# Shaping a minibinder against SixA

The binder covers a surface of the target where a helical stretch of small, hydrophobic and acidic side chains lies beside several loops. The target is the phosphohistidine phosphatase SixA from a Gammaproteobacteria bacterium, and the binder is a 66-residue miniprotein that meets it with two helices.

Target sequence: MRLYLMRHGEAEPGLDYDANRALTARGHANNLAVARQWRTRITHMPIAFCSPYLRAQQTAADLRSIIPELEFNSSDWLVHSAAIAAVFSQLSAASEKQVVAMADASISSDVNAIAAQDILLVGHNPLLSQVWNDLLDGDGQHRFGLSTSHLVSIDAAVPASACGSFVYTISP

Starting binder sequence: MTLYEIQLKHVRKFKEIVRLVQEKAEKIDDPDEREERLEQLEKLEERLDRTEEILREMIEREERRR

Here is the predicted structure of the unmutated complex.
Amino acid sequence: MRLYLMRHGEAEPGLDYDANRALTARGHANNLAVARQWRTRITHMPIAFCSPYLRAQQTAADLRSIIPELEFNSSDWLVHSAAIAAVFSQLSAASEKQVVAMADASISSDVNAIAAQDILLVGHNPLLSQVWNDLLDGDGQHRFGLSTSHLVSIDAAVPASACGSFVYTISP
Amino acid sequence: MTLYEIQLKHVRKFKEIVRLVQEKAEKIDDPDEREERLEQLEKLEERLDRTEEILREMIEREERRR
Repeated sequence: MRLYLMRHGEAEPGLDYDANRALTARGHANNLAVARQWRTRITHMPIAFCSPYLRAQQTAADLRSIIPELEFNSSDWLVHSAAIAAVFSQLSAASEKQVVAMADASISSDVNAIAAQDILLVGHNPLLSQVWNDLLDGDGQHRFGLSTSHLVSIDAAVPASACGSFVYTISP
Repeated sequence: MTLYEIQLKHVRKFKEIVRLVQEKAEKIDDPDEREERLEQLEKLEERLDRTEEILREMIEREERRR
């Protein structure tokens, strides 16, 4: 499967826990630039999740203005204070539901679609940077930082610690 | 239960689902479609086996640190 991690765009100054901080004009513009580049690289439309915080919701809306096929699920496990373990549990559950549903419906379906459900997360640091680093090495040896509006693409059979492979990044 | 142990349980569940899909794919009438489908499922199972091995090693490393 392909996992996409995107940090929300640049937001107005304020505290991380302020759920109502809005994107700046630059934040919106950067999100749109990333969306236009990323649209040309999507092979399968991902199931999308975003933090309920305004700046993440606005980032999701910017992506949808370019890629209207995206459908976002507002997800409390993506807020800035969420635990990395909760993120991985939710990714596993999303992947499992898709595979079970396809096994029940039909065998003639594309096997890669069954086993490689693509997922997009739109959220915050430090959580998304921690998820990225944990996918690559499991014990935190890597210290990659995900910048605002940046998207990273990671390949894995299942979203699990140390089981991811870096594919590309998109910057505004 | 630790993060790696949860993930290992999930990978094992995925492998069981893949085996069920393999059983159904063996019943595909078209021999070319059947062979292609079974090859894809075998490649997927190999990736899941590697993932399981990695998670077992991470669990062992974590236990050695305690």

All structures and binding outcomes here come from computation, and none has been measured. Each variant makes one or more swaps in the template, meaning the best binder so far, and is compared with it.

## 1. F14V

Q: Is complex formation predicted to be favoured or disfavoured by F14V?

A: Neither; it is about the same. Binder Phe14 lies against target Ser95, Glu96, Val99 and Val158, whereas the smaller valine only grazes the two valines. The contacts do not explain why this loss is tolerated. The template keeps Phe14.

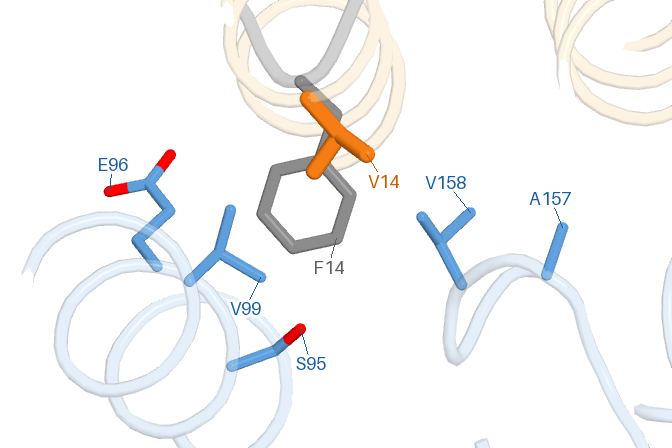
F14V near target Ser95, Glu96, Val99 and Val158, with the old side chain gray, the new one orange and target residues blue. Here and below, any dashes link polar atoms that lie close in one sampled model; the text follows the consensus of the predictions, so the two can differ.

## 2. Q7R/R37K/L41R

Q: Is Q7R/R37K/L41R expected to increase affinity for the target?

A: No; a decrease is expected, and the template stays. Binder Gln7 hydrogen-bonds to target Ser161 and binder Arg37 to the backbone of target Ser109, while binder Leu41 has no stable contact. The variant cannot be placed reliably, so disruption of those bonds is only a possible cause.

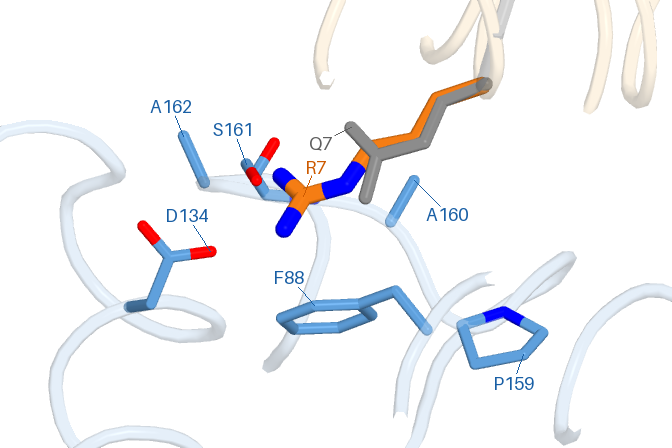
Q7R, overlaid on the template's pose, near target Phe88, Asp134, Ala160 and Ser161.

## 3. L3Y/Y4H/K13A

Q: Does L3Y/Y4H/K13A leave predicted binding unchanged?

A: Yes, essentially unchanged. Binder Tyr3 keeps leucine's contacts with target Ala85 and Phe88 and adds a hydrogen bond to Asp134. Binder His4 bonds to target Ser161, where tyrosine bonded to the Gly138 backbone. Binder Ala13 gives up the salt bridge to target Glu96, and hydrogen bonds to the target backbone disappear elsewhere. Gains and losses may cancel, and the swaps are not kept.

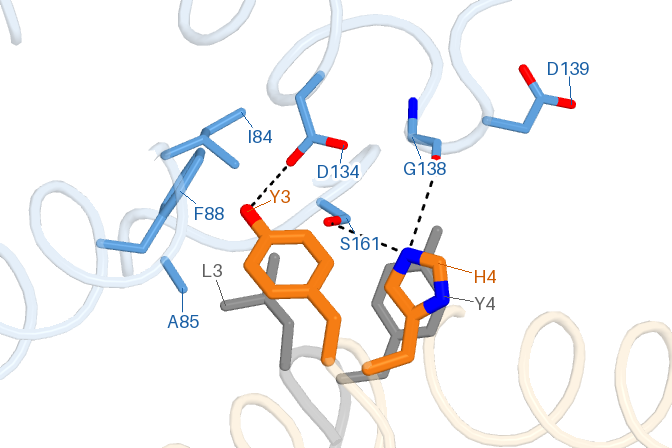
L3Y and Y4H near target Ala85, Phe88, Asp134, Gly138 and Ser161.

## 4. V11L/V21M/I54T

Q: Does V11L/V21M/I54T improve the modelled fit at the interface?

A: No, predicted binding is about the same. Binder Leu11 still meets target Val158, and binder Thr54 still meets target Ala162 and Cys163. Binder Met21 reaches target Ile114 as well as Ala103, but binder Tyr4 loses its hydrogen bond to target Gly138. The template is unchanged.

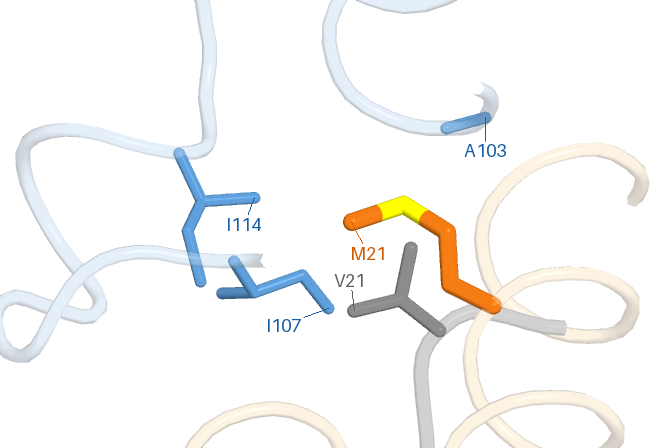
V21M near target Ala103, Ile107 and Ile114.

## 5. R47Q

Q: Is complex formation predicted to be favoured or disfavoured by R47Q?

A: Favoured. Binder Arg47 forms a salt bridge with target Asp155 and touches Ala157, while glutamine only brushes Ala157 and Val158. On the other helix, however, binder Gln7 and His10 gain hydrogen bonds to target Asp134 and Ser89, and binder Leu3 reaches target Ile84. Although some other contacts fade, the shorter, neutral side chain may let the binder settle better. This variant becomes the template.

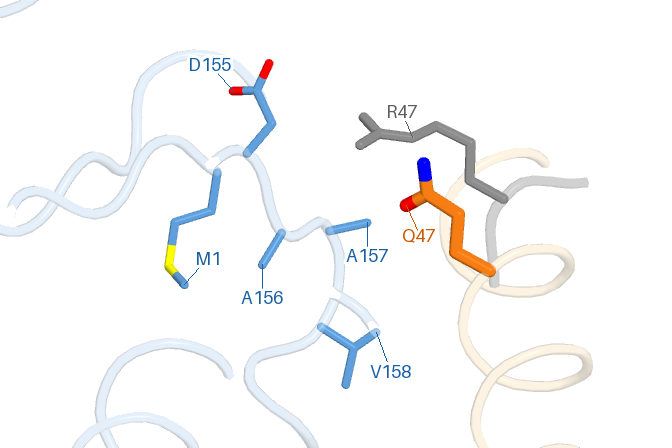
R47Q near target Asp155, Ala157 and Val158.

## 6. I17K

Q: Is I17K expected to increase affinity?

A: No; little change is expected. Binder Ile17 rests against target Glu96. Lysine could in principle pair with that acid, but it only skims Glu96, Val99 and Val100 and forms no salt bridge. Ile17 stays.

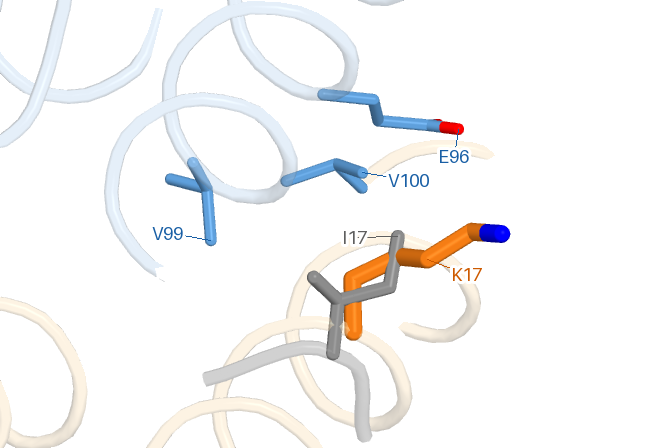
I17K near target Glu96, Val99 and Val100.

## 7. I17V

Q: Does I17V leave computed binding unchanged?

A: Yes, more or less. Binder Val17 preserves isoleucine's contact with target Glu96, which suggests that the extra carbon adds little. The template retains isoleucine.

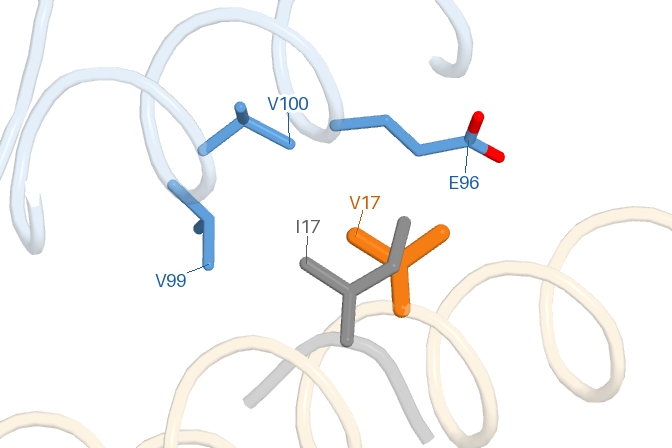
I17V beside target Glu96, Val99 and Val100.

## 8. I6A

Q: Does I6A improve complementarity with the target?

A: No, predicted binding worsens. Binder Ile6 touches target Ala85, and alanine does not hold that contact. The hydrogen bonds from binder Gln7 and His10 to target Asp134 and Ser89 also vanish, despite gains elsewhere. Isoleucine's bulk probably helps seat this end of the helix, and it stays.

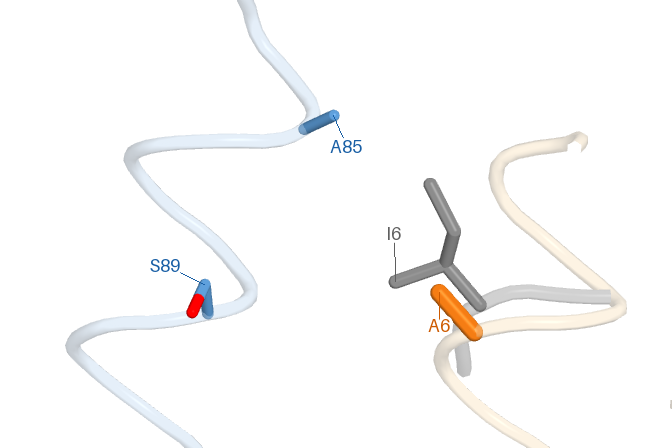
I6A near target Ala85 and Ser89.

## 9. V21M/E33K/T51S

Q: Is complex formation predicted to be favoured or disfavoured by V21M/E33K/T51S?

A: Strongly disfavoured. In the template, binder Val21 meets target Val99 and Ala103, binder Thr51 meets target Val158 and Cys163, and binder Glu33 has no lasting partner. The variant has no trustworthy placement, and this result alone cannot single out a swap. The template stands.

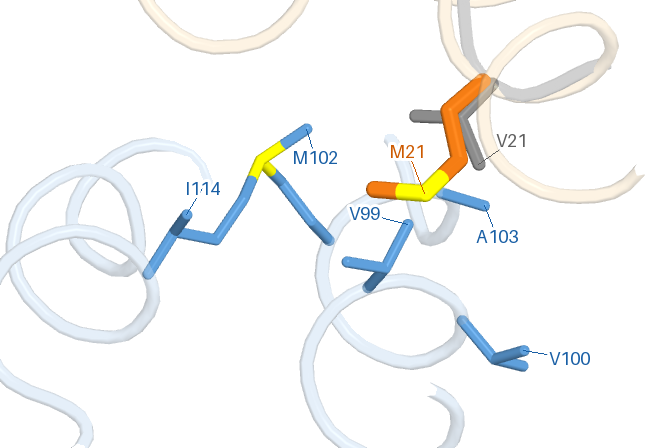
V21M, overlaid on the template's pose, near target Val99, Val100 and Ala103.

## 10. I17H

Q: Is I17H expected to raise the binder's affinity?

A: No; a large decrease is expected. Binder Ile17 leans on target Glu96, but with histidine the binder's position is too uncertain to read contacts. Since valine and flexible lysine are tolerated, the rigid, polar ring may fit poorly here. The swap is dropped.

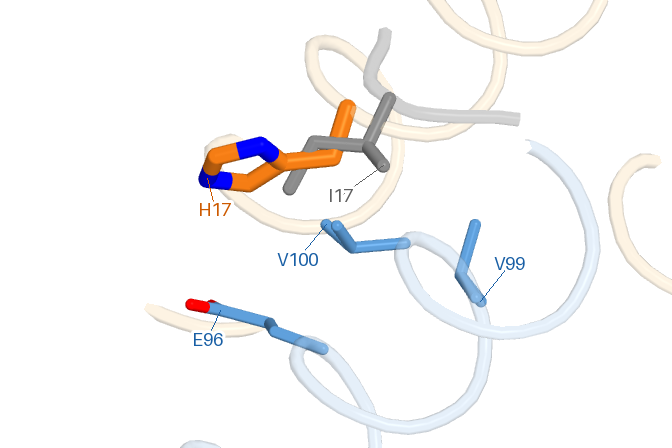
I17H near target Glu96, Val99 and Val100.

## 11. R37I

Q: Does R37I leave predicted binding unchanged?

A: No, it goes up. Binder Arg37 lies against target Met102 and hydrogen-bonds to the backbones of Met102 and Ile107, whereas isoleucine only lightly touches Met102 and Ser106. These contacts do not explain the gain, though pinning down a long, charged side chain may cost more than its bonds repay. This variant becomes the template.

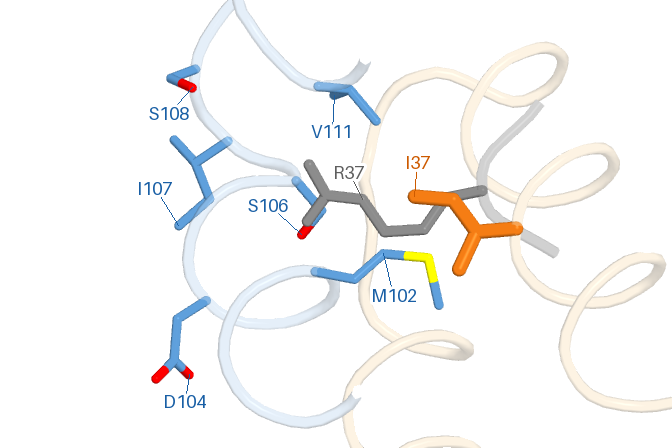
R37I near target Met102, Ser106 and Ile107.

## 12. Q47R

Q: Does Q47R improve complementarity at the interface?

A: No, predicted binding worsens sharply. Binder Gln47 grazes target Ala157 and Val158, while the restored arginine presses on Ala157 without recovering its salt bridge to Asp155. Swaps in both directions now favour glutamine, which stays.

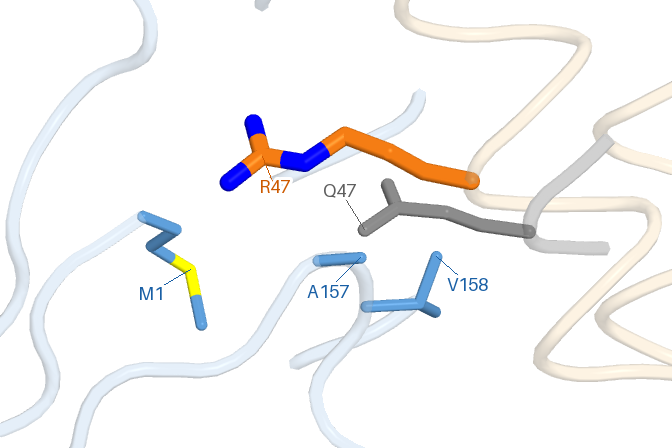
Q47R near target Met1, Ala157 and Val158.

## 13. V21M

Q: Is complex formation predicted to be favoured or disfavoured by V21M alone?

A: Strongly disfavoured. Binder Val21 nestles among target Val99, Val100 and Ala103, but methionine keeps only Ala103. Compact valine seems to suit this patch as the binder now sits. Methionine is tolerated alongside other swaps in variant 4, perhaps because the starting valine touches only Ala103 and has less to lose. Val21 stays.

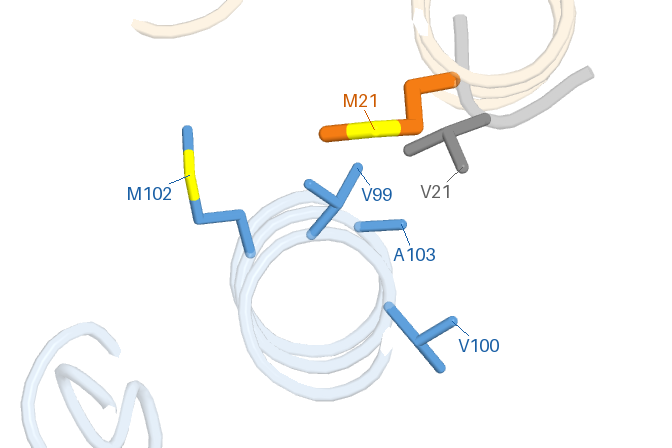
V21M near target Val99, Val100, Met102 and Ala103.

## 14. V11Y/I17E/L41A

Q: Is V11Y/I17E/L41A expected to increase affinity?

A: No; a decrease is expected. Binder Tyr11 reaches further than valine, meeting target Ser92, Val158 and Ala160 and bonding to the Pro159 backbone. However, binder Glu17 puts a negative charge beside target Glu96, binder Ala41 nearly loses target Met102, and binder Gln7 loses its bond to target Asp134. Any of these could contribute, and no swap is kept.

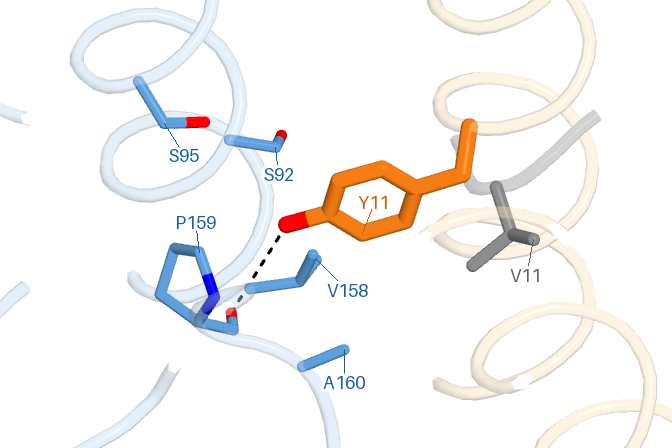
V11Y near target Ser92, Val158, Pro159 and Ala160.

## 15. L3D/H10D/K13R

Q: Does L3D/H10D/K13R leave modelled binding unchanged?

A: No, it goes down. Binder Asp3 keeps target Ala85 but loses Ile84, and binder Asp10 keeps the bond to target Ser89 but loses Ser92. Binder Arg13 preserves the salt bridge to target Glu96, while binder Gln7 lets go of target Asp134. The short, charged aspartates may cover this surface poorly, though neither is tested alone. The template stays.

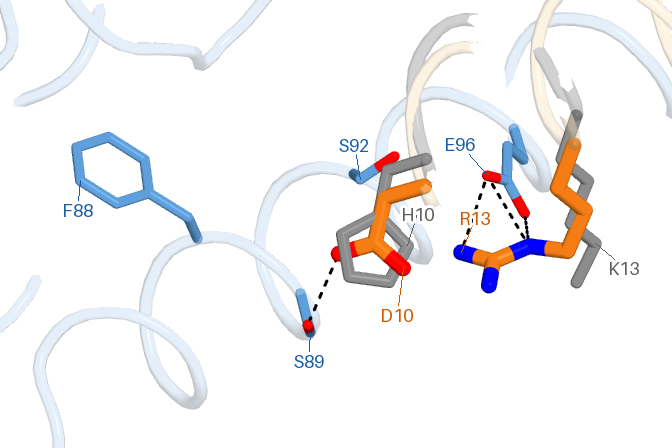
H10D and K13R near target Ser89, Ser92 and Glu96.

## 16. E33K/T51S/E57G

Q: Does E33K/T51S/E57G make the binder a better match for the target?

A: Yes, predicted binding improves. The contacts do not show why. Binder Lys33 only brushes target Ser106, which glutamate touched more fully, along with Ser108 and Ser109. Binder Ser51 loosens threonine's contact with target Val158 and Cys163, and binder position 57 has no regular partner before or after. A less negative binder may suit this acidic surface, but the credit belongs to the swaps as a group. All three enter the template.

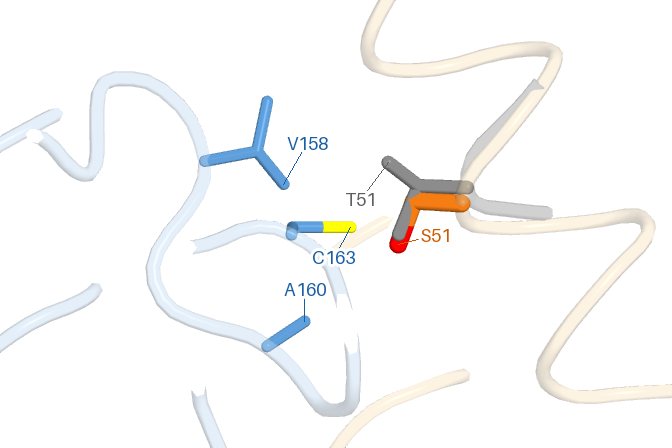
T51S near target Val158, Ala160 and Cys163.

## 17. K13R

Q: Is complex formation predicted to be favoured or disfavoured by K13R?

A: Neither; it is about the same. At binder position 13, lysine and arginine both lie against target Glu96 and form a salt bridge with it. This points toward the aspartates as the likelier problem in variant 15. Lys13 stays.

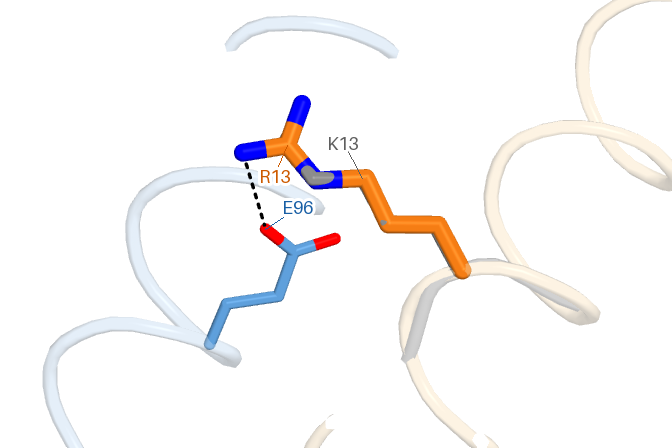
K13R beside target Glu96.

## 18. F14Y/I37V/L44Q

Q: Is F14Y/I37V/L44Q expected to increase affinity?

A: No; a large decrease is expected. In the template, binder Phe14 covers target Ser95, Glu96 and Val99, while binder Ile37 and Leu44 touch target Ser106 and Ala157, respectively. Added polarity or lost bulk could disturb these contacts, but no dependable model of the complex shows which. The swaps are dropped.

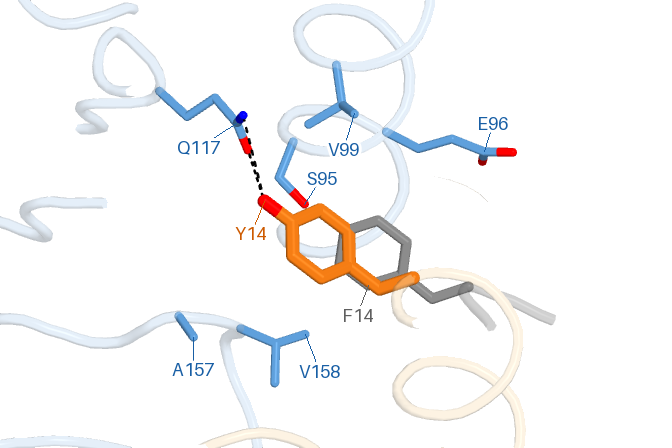
F14Y near target Ser95, Glu96, Val99 and Val158.

## 19. F14V

Q: Does F14V leave predicted binding unchanged on the current template?

A: No, it falls steeply. Valine trades binder Phe14's contact with target Ser95, Glu96 and Val99 for glancing touches on Glu96, Val99 and Val158. Binder His10 also loses target Ser89, and binder Ile17 shifts from target Glu96 to Val99. The same swap is neutral in variant 1, so the binder's present seating seems to depend more on the ring. Phe14 stays.

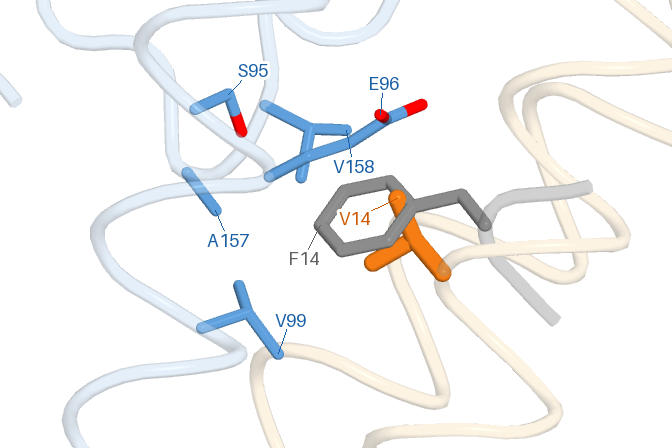
F14V near target Ser95, Glu96, Val99 and Val158.

## What the predictions favour

The best design is variant 16, which carries E33K/R37I/R47Q/T51S/E57G. It is predicted to bind far better than the start, and its interface is modelled with confidence.

Final binder sequence: MTLYEIQLKHVRKFKEIVRLVQEKAEKIDDPDKREEILEQLEKLEEQLDRSEEILRGMIEREERRR

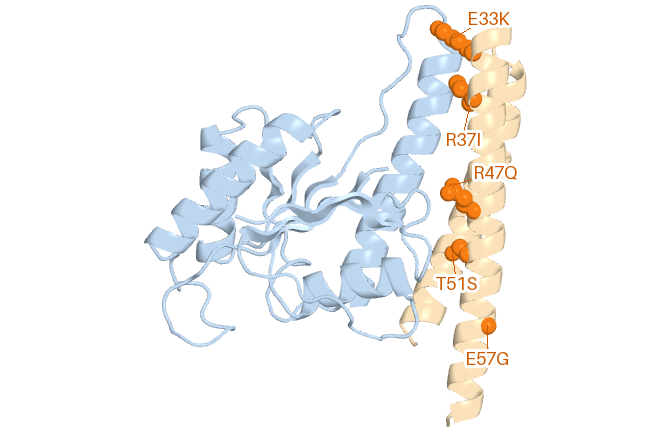
The final complex, with the target pale blue, the binder pale orange and side chains that differ from the start as orange spheres.

The binder's first helix carries most of the modelled interface. The predictions favour hydrophobic bulk at binder Leu3 and Ile6, around target Ala85. They favour hydrogen-bonding side chains at binder Gln7, facing target Asp134 and Ser161, and at binder His10, facing target Ser89. Along the target helix from Ser95 to Ala103, they favour the binder's aromatic Phe14 and compact Val21. Lysine or arginine serves at binder position 13, and isoleucine, valine or lysine at 17.

On the binder's second helix, Leu41, Leu44 and Leu48 cover target Met102, Ala157 and Val158, and binder Arg61 pairs with target Asp139. The predictions prefer isoleucine at binder position 37 and glutamine at 47 to arginine, and they favour E33K/T51S/E57G as a set.

In the binder's later templates, they argue against alanine at 6, valine at 14, histidine at 17 and methionine at 21. Acids at binder positions 3, 10 and 17 are also suspect, though tested only alongside other swaps. A swap tolerated on one template needs checking again on the next.